Client: I have a nanobody designed against an N-acetyltransferase. How does it sit on its target?

The target sequence: MDDVFVHPSADVEDGAAVGAGTKVWHLAHVRSSARVGAGCVIGRNVYVDAGAVVGDRVKIQNNVSVYQGVTIEDEVFVGPCAVFTNDFRPRAQNPTWEITPTLVRRGASIGANATLVCGITVGEYAMVAAGSVVTRDVAPYQLVAGNPARPRGWVDAGGEVVSRDPATPPTGH

The starting binder: QVQLQESGGGLVQAGGSLRLSCAASGSTSNIYLMGWYRQAPGKQREFVAISVDKYTIYAGSVKGRFTISRDNAKNTVYLQMNSLEPEDTAVYYCNVVRNGEAYWGQGTQVTVSA

Co-folded model of the target and the binder:
Amino acid sequence: MDDVFVHPSADVEDGAAVGAGTKVWHLAHVRSSARVGAGCVIGRNVYVDAGAVVGDRVKIQNNVSVYQGVTIEDEVFVGPCAVFTNDFRPRAQNPTWEITPTLVRRGASIGANATLVCGITVGEYAMVAAGSVVTRDVAPYQLVAGNPARPRGWVDAGGEVVSRDPATPPTGH
Amino acid sequence: QVQLQESGGGLVQAGGSLRLSCAASGSTSNIYLMGWYRQAPGKQREFVAISVDKYTIYAGSVKGRFTISRDNAKNTVYLQMNSLEPEDTAVYYCNVVRNGEAYWGQGTQVTVSA
Repeated sequence: MDDVFVHPSADVEDGAAVGAGTKVWHLAHVRSSARVGAGCVIGRNVYVDAGAVVGDRVKIQNNVSVYQGVTIEDEVFVGPCAVFTNDFRPRAQNPTWEITPTLVRRGASIGANATLVCGITVGEYAMVAAGSVVTRDVAPYQLVAGNPARPRGWVDAGGEVVSRDPATPPTGH
Repeated sequence: QVQLQESGGGLVQAGGSLRLSCAASGSTSNIYLMGWYRQAPGKQREFVAISVDKYTIYAGSVKGRFTISRDNAKNTVYLQMNSLEPEDTAVYYCNVVRNGEAYWGQGTQVTVSA
């Protein structure tokens, strides 16, 4: 409440839930029935849709749309211009379309300009390299890159690469 | 268009329990989120609990005391409120998100006396 900063150019709709310590920057739009946790940074021109769920201490960089169907757990980083989809069979005229959800687990990092094709889970502390197109689940602590994204190695909880052998998961965190 | 019917509010002494329910009718296919918000006098509407996809999420102030559940066959969401405190006094609103649009009930009053 009093600990929430909302830039005057941002639009946080009545019925949005925004936790204490969260900062909402220029031109951001947080819809009614969106949930954003405590201690977050909601960057410039970020859209958080009705039904989108964002946990605590999440950083969402500029120009990201978090559509209905997307759930982002605590301590996730979403790089600028990352893209989430929510319709697996998109057509301009489809009266029976349904949400296909995406889950980004605790502590994961999504690189700038990455695309997450809906229906996937990004595992805890996983790292999606910038510019990647992710079409499959990402394992916890896995580093993926490319279009389509493929395993490239493993990271620790701090994001340091601990192996570039994607076949051998590390034994520690 | 979704219509929401809340029930179960009322007056209760501190430490007591209430169960709220909310039935959604009308165009109910593709309901993604069902949940509860509340508004105390002079305060902004605040999040209480939501059921979305495979998650249930609670406000910190109600965690461990309140339980949300849904019956998807009946398009109904429930809020079991235990160990009620005077600070829980508010109008409780049912919330549904369908196809990117939010729908709200008329609200039901919960009053918790010391």

Consultant: Every structure and verdict on binding here is a prediction from a modelled interface, not a measurement. Numbering runs sequentially along each chain, without an antibody scheme.

In CDR1, Y32 and L33 lie against target G51, Q68, G69 and I99. CDR2 covers target V53, T71, P101 and L103, with binder Y55 hydrogen bonding to target E73. CDR3 meets the target loops at R31 to S33, A50, G51 and Q68, while the framework touches target G15 and A17.

Client: What does V97N do? That CDR3 valine rests against target A50, G51 and Q68.

Consultant: The modelled interface deteriorates sharply, and no reliable pose emerges. A polar amide probably suits this snug spot poorly, since it must shed water without an obvious bonding partner. The starting design remains the current lead.

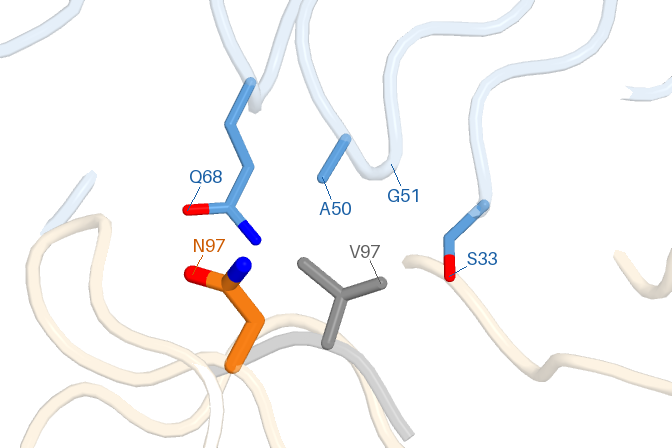
V97N near target S33, A50, G51 and Q68, with the old side chain gray, the new one orange and target residues blue. In every panel, a dashed line is a polar contact in that particular model; some don't hold up in repeat predictions, and the text doesn't count them.

Client: And I57L+G100Y? I57 in CDR2 touches target V53, and the backbone of G100 in CDR3 hydrogen bonds to target R31 and Q68.

Consultant: This variant is computed to be favorable and becomes the current lead. L57 still touches target V53. Y100 keeps the backbone bond to target R31, lies against target Q68 and W97, and hydrogen bonds to target N86. Binder N99 gains contact with target W97, while V97 loses target Q68. The tyrosine's reach may help, but neither change is tested alone.

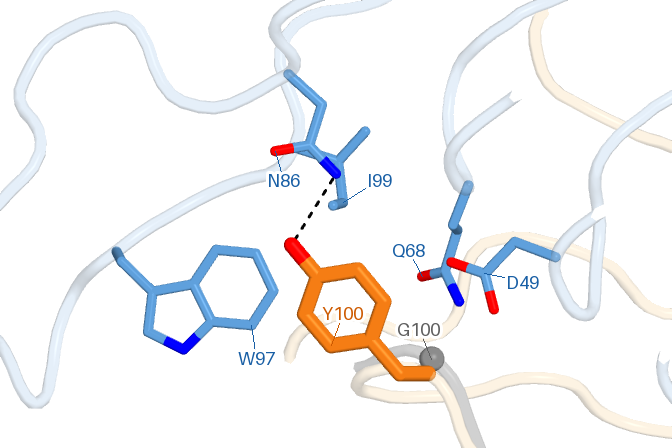
G100Y with target D49, Q68, N86 and W97.

Client: What about N30L+V97I? N30 in CDR1 bonds to the backbone of target W97, and V97 sits on target A50 and G51.

Consultant: It is computed to be strongly unfavorable, and the binder cannot be placed with confidence. Leucine's side chain cannot hydrogen bond, and isoleucine may crowd the valine's site. Either could be responsible.

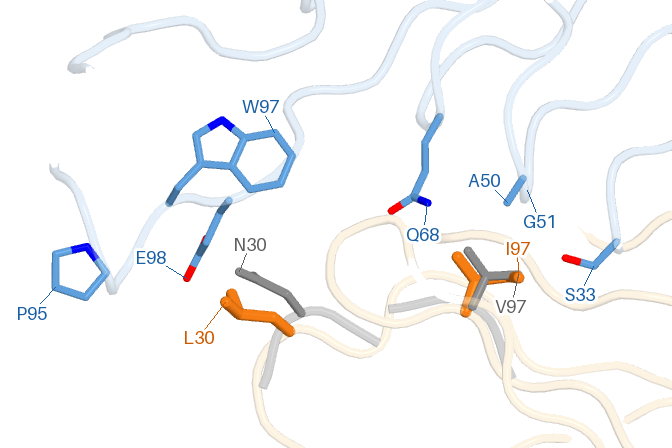
N30L+V97I with target A50, G51, Q68 and W97.

Client: How does L33I+N99D+Y100T fare? L33 touches target G51, N99 touches target W97, and Y100 reaches target R31, Q68, N86 and W97.

Consultant: The modelled interface deteriorates greatly, leaving no dependable pose. Threonine lacks tyrosine's reach, but the altered branching at 33 or the new charge at 99 could matter as much.

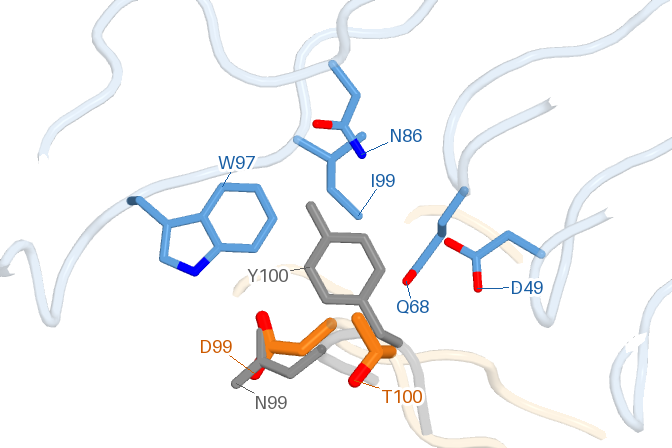
N99D and Y100T with target D49, Q68, N86 and W97.

Client: And Y32R alone? The tyrosine lies over target G51, Q68, G69 and I99, and bonds to the G69 backbone.

Consultant: That change is computed to be unfavorable. R32 contacts target I99 and P101 and bonds to the I99 backbone instead, while binder D53 loses target P101. A flexible arginine seems a poor substitute for a flat ring over the target's glycines.

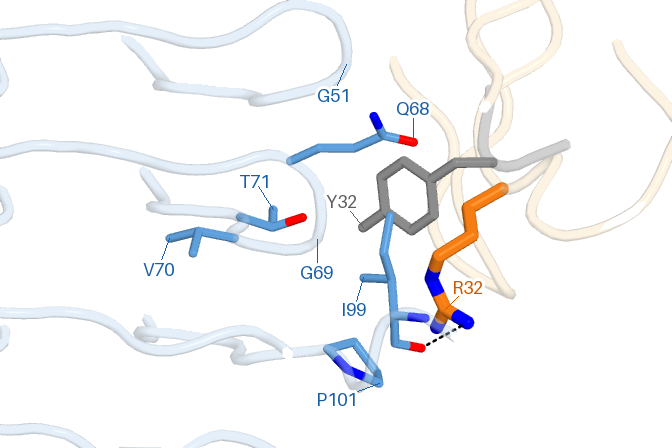
Y32R with target G51, Q68, G69, I99 and P101.

Client: What happens with D53I+K54I+Y100S? In CDR2, D53 touches target P101 and K54 has no steady partner. Y100 still meets target R31, Q68, N86 and W97.

Consultant: The modelled interface improves greatly, making this the current lead, with L57 carried along. I54 now rests on target P101, while I53 has no steady contact. S100 bonds to target R31 and Q68 through its backbone and to target D49 and Q68 through its hydroxyl. Binder N99 loses its hold on target W97. Both the polar network and a nonpolar neighbor for the proline plausibly help, in unknown shares.

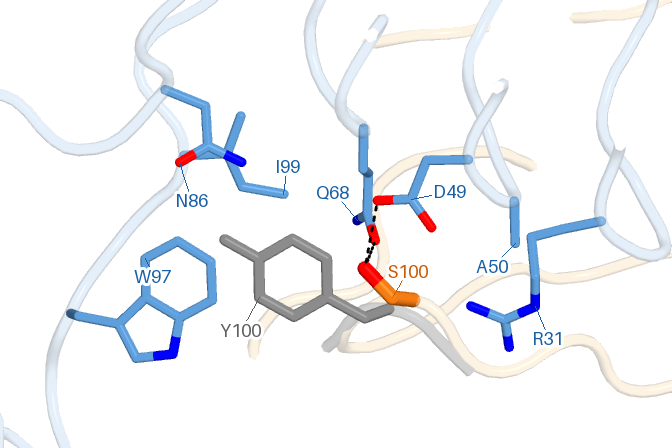
Y100S with target R31, D49, Q68, N86 and W97.

Client: What of L33V+Y55F+N99D? L33 touches target G51, and N99 only grazes target Q68 and W97. Y55 lies against target T71, E73 and L103, bonding to E73.

Consultant: It is computed to be very unfavorable. V33 and D99 keep similar contacts, but F55 touches target V53 and T71 without the E73 bond. Binder Y32 also loses its bond to target G69, and S100 its backbone bond to target Q68. The missing hydroxyl is a reasonable suspect, though it is not isolated.

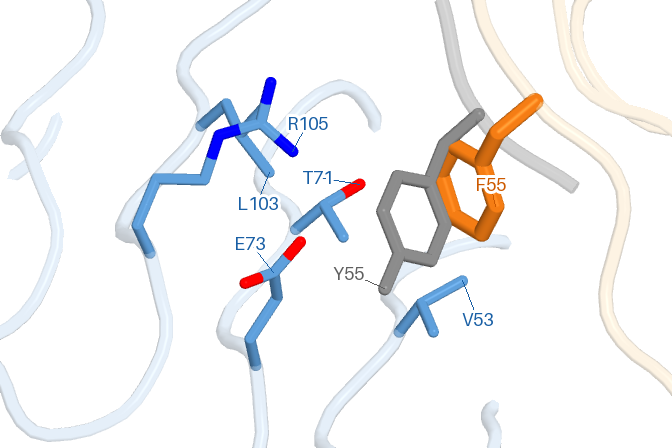
Y55F with target V53, T71, E73 and L103.

Client: And Y32Q+L33Q+S100M? Y32 covers target G51, Q68, G69 and I99, L33 shares G51, and S100 bonds to target R31, D49 and Q68.

Consultant: The modelled interface deteriorates severely, with no trustworthy placement. The variant gives up both nonpolar packing in CDR1 and the serine hydroxyl, and either loss might explain it.

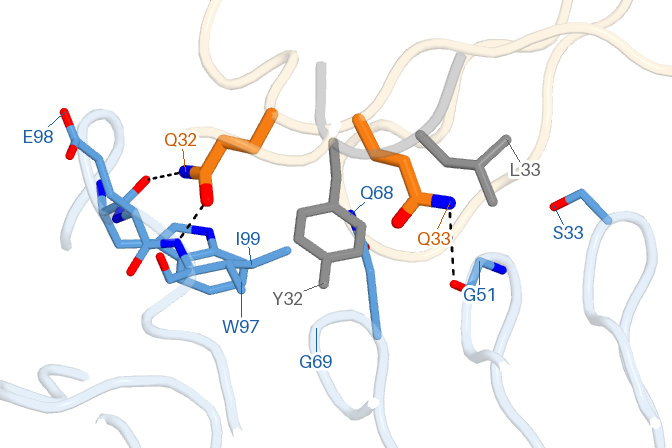
Y32Q and L33Q with target G51, Q68, G69 and I99.

Client: How about I54W+S100L? I54 rests on target P101, and S100 has those same bonds.

Consultant: The pair is computed to be strongly unfavorable. W54 touches target G69 and P101. L100 keeps the backbone bond to target R31 and leans on target Q68, but no longer bonds to Q68 or D49. The added bulk apparently does not repay the lost hydrogen bonds.

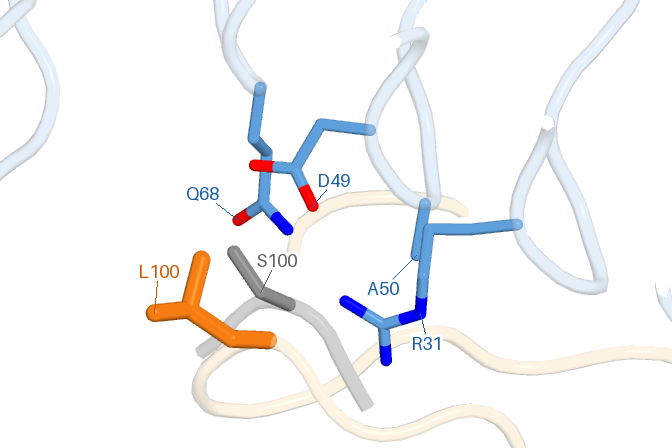
S100L with target R31, D49, A50 and Q68.

Client: And Y55L+L57I? Y55 engages target T71, E73 and L103, and in the current lead L57 lies against target R35.

Consultant: The modelled interface deteriorates. L55 retains target T71 and L103 but loses E73, and I57 moves to target V53. This again suggests a role for the tyrosine hydroxyl, although the shift at 57 may contribute.

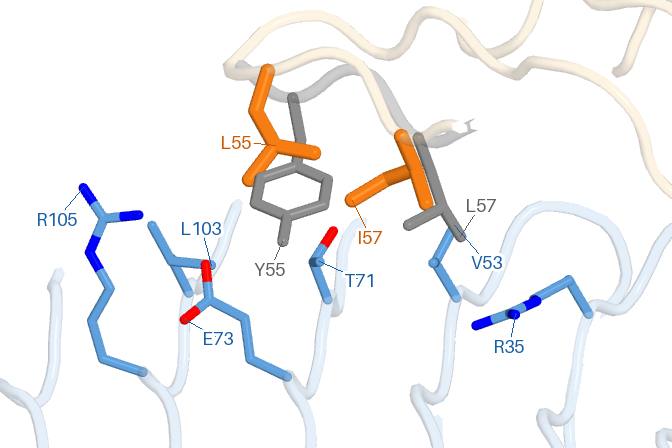
Y55L+L57I with target R35, V53, T71, E73 and L103.

Client: What does Y32R+E101Q do? Y32 holds its patch around target G69, and E101 in CDR3 just brushes target R31.

Consultant: It is computed to be highly unfavorable, and the pose is uncertain. Y32R was already a setback alone in an earlier lead, and removing a negative charge near target R31 may compound it.

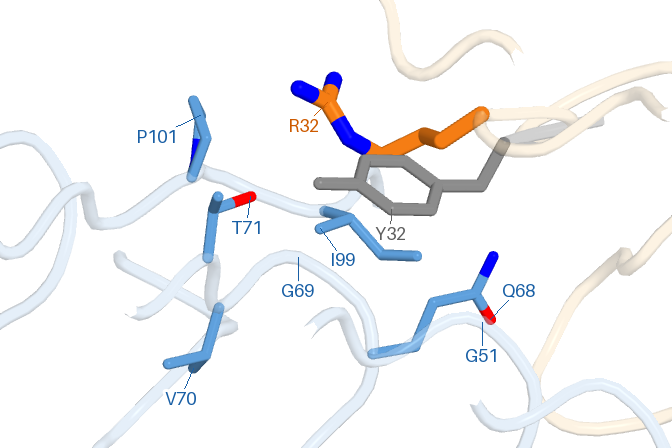
Y32R with target G51, Q68, G69 and I99.

Client: What about L33S+I50T? L33 touches target G51, and I50 in CDR2 touches target R35.

Consultant: This variant is computed to be unfavorable. S33 hardly reaches target G51, and T50 only skims target V53. The smaller, more polar side chains probably leave the packing looser.

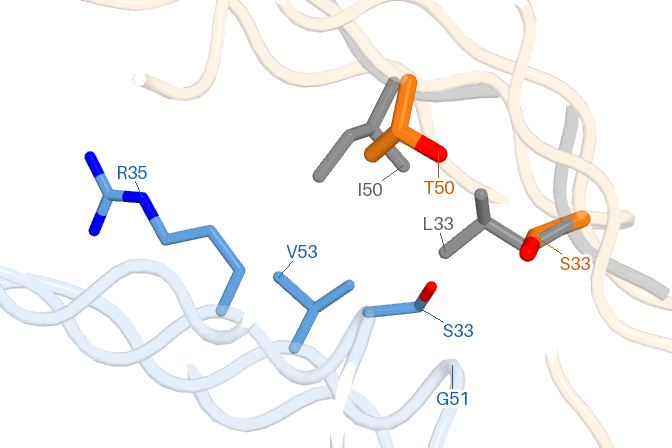
L33S+I50T with target S33, R35, G51 and V53.

Client: And Y32I+L33S+S100G? Y32 and L33 cover the target patch around G51 and G69, while S100 bonds to target R31, D49 and Q68.

Consultant: The modelled interface deteriorates steeply, and no convincing pose remains. The starting design manages with glycine at 100, so the CDR1 changes may matter more, but the effects cannot be separated.

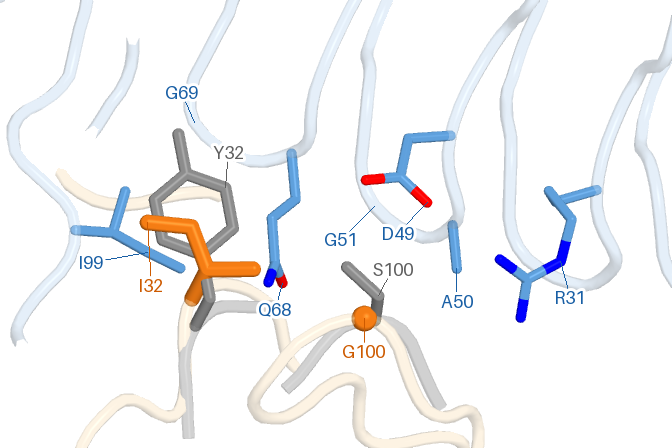
Y32I and S100G with target R31, D49, G51, Q68 and G69.

Client: How does V52L+I54E do? V52 in CDR2 grazes target G51, V53 and T71, and I54 rests on target P101.

Consultant: It is computed to be about neutral, so the current lead stays. L52 lightly touches target V53 and T71, E54 has no steady partner, and binder Y55 loses its packing against target E73. The proline contact at 54 seems dispensable, unless the changes offset each other.

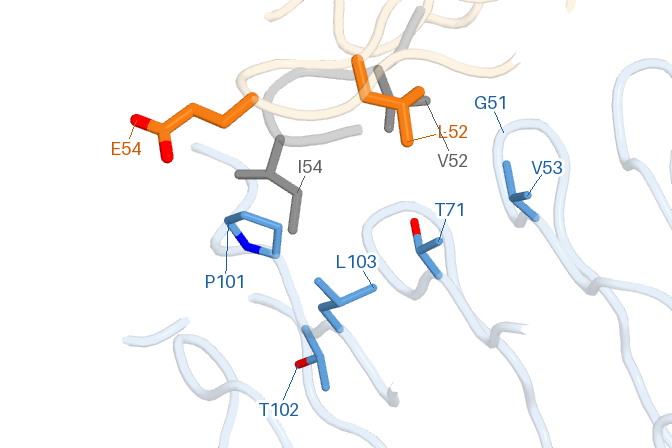
V52L+I54E with target G51, V53, T71 and P101.

Client: What of I50G+L57Q+S100K? I50 and L57 both lean on target R35, and S100 bonds to target R31, D49 and Q68.

Consultant: The modelled interface deteriorates greatly. G50 and Q57 make only glancing contacts. K100 keeps the backbone bond to target R31 and touches target D49 and Q68 without a salt bridge. Binder Y55 loses its bond to target E73 and its contact with target L103, so the damage is probably spread across both loops.

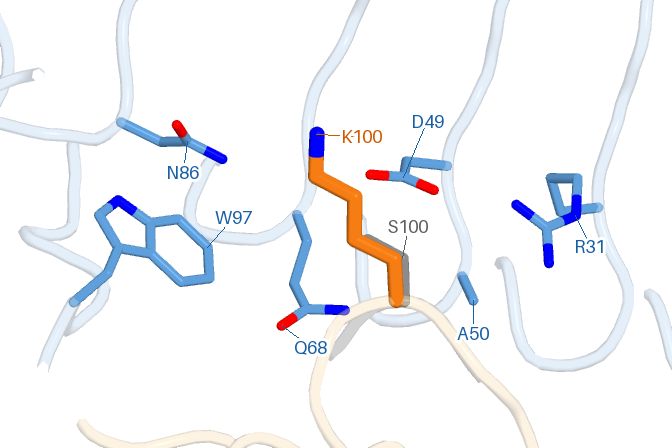
S100K with target R31, D49, Q68 and N86.

Client: And V52L+V97Y? V52 skims target G51, V53 and T71, and V97 sits on target A50 and G51.

Consultant: It is computed to be strongly unfavorable, with no reliable pose. V52L was tolerated alongside I54E, so the likelier cause is a tyrosine too large for the valine's site.

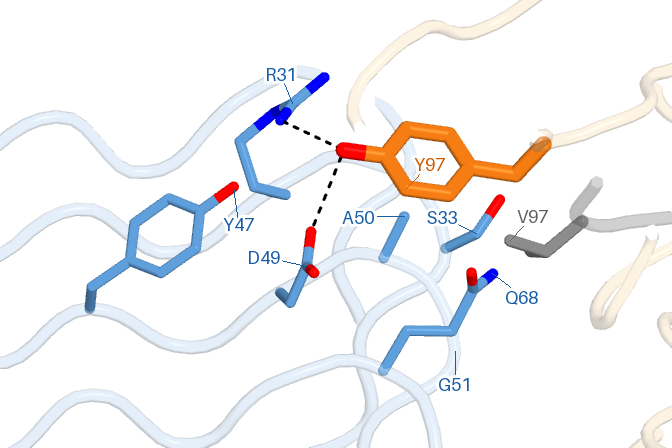
V97Y with target S33, D49, A50, G51 and Q68.

Client: What about V52T alone, replacing that same valine near target G51, V53 and T71?

Consultant: The modelled interface improves, and this becomes the current lead. T52 itself only brushes target G51 and V53, but binder I53 now contacts target P101 and Y55 gains target V53. Its own contacts do not explain the gain. Threonine, shaped like valine but polar, may subtly reseat CDR2.

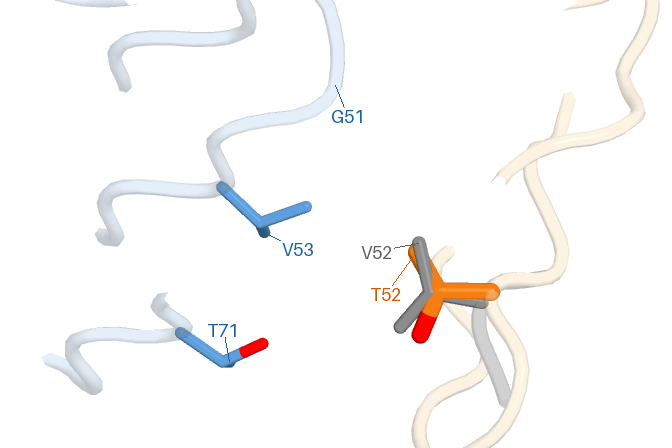
V52T with target G51, V53 and T71.

Client: And I50W+L57W+S100E? I50 now grazes target R35 and V53, L57 lies against R35, and S100 bonds to target R31, D49 and Q68.

Consultant: This variant is computed to be very unfavorable. W50 spreads over target S33, A34 and R35, and W57 over target R35, V53 and G55. E100 keeps the backbone bonds but puts a negative charge beside target D49. Binder Y55 loses target V53, and W104 its bond to target S32. Charge repulsion and crowding by the tryptophans are both plausible causes.

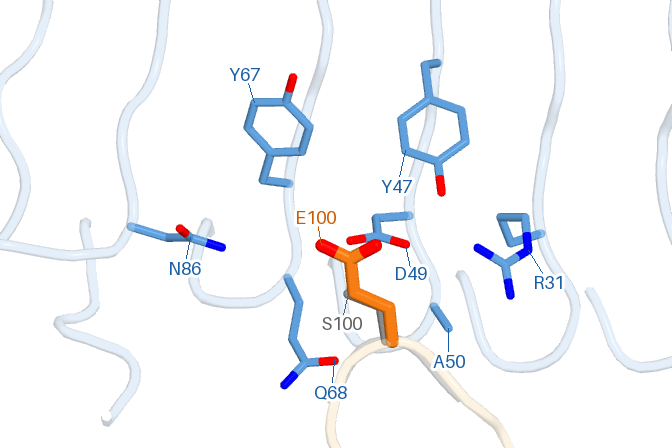
S100E with target R31, Y47, D49 and Q68.

Client: Which design comes out best overall?

Consultant: The one carrying V52T+D53I+K54I+I57L+G100S. Its modelled interface is confident and greatly improved over the start.

Its sequence: QVQLQESGGGLVQAGGSLRLSCAASGSTSNIYLMGWYRQAPGKQREFVAISTIIYTLYAGSVKGRFTISRDNAKNTVYLQMNSLEPEDTAVYYCNVVRNSEAYWGQGTQVTVSA

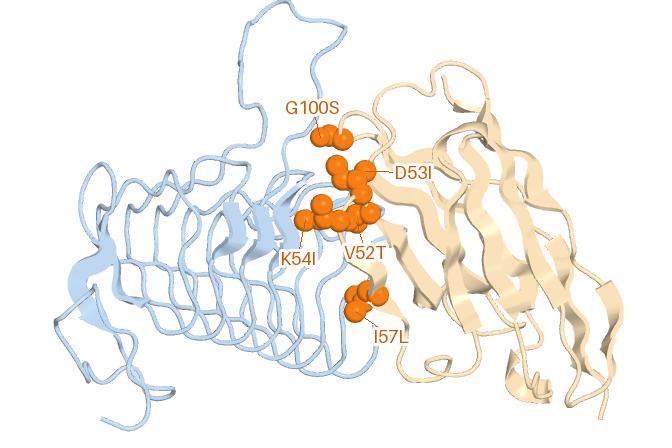
The final complex, with the target pale blue, the binder pale orange and side chains that differ from the start as orange spheres.

Client: So what does this target want from a binder?

Consultant: The predictions favor close packing around target A50, G51 and G69, supplied by binder Y32, L33 and a compact, nonpolar V97. They also favor well-placed hydroxyls: Y32 to the target G69 backbone, Y55 to target E73, and S100 to target D49. Tyrosine at 100 also appears in a favorable variant, bonding to target N86, so finding a partner may matter more there than size.

In CDR2, they favor threonine at 52, with I53 and I54 beside target P101 and L57 on target R35, though 54 appears tolerant. In the final model, binder N95 and W104 add hydrogen bonds to target S33 and S32, and E101 forms a salt bridge with target R31.

They disfavor replacing Y32, putting a polar or larger residue at 97, removing the hydroxyl at 55, and trimming L33 or I50. At 100, they disfavor nonpolar or charged side chains, including an acid beside target D49. Only V97N, Y32R and V52T are tested alone, so the other preferences are inferred from combined changes.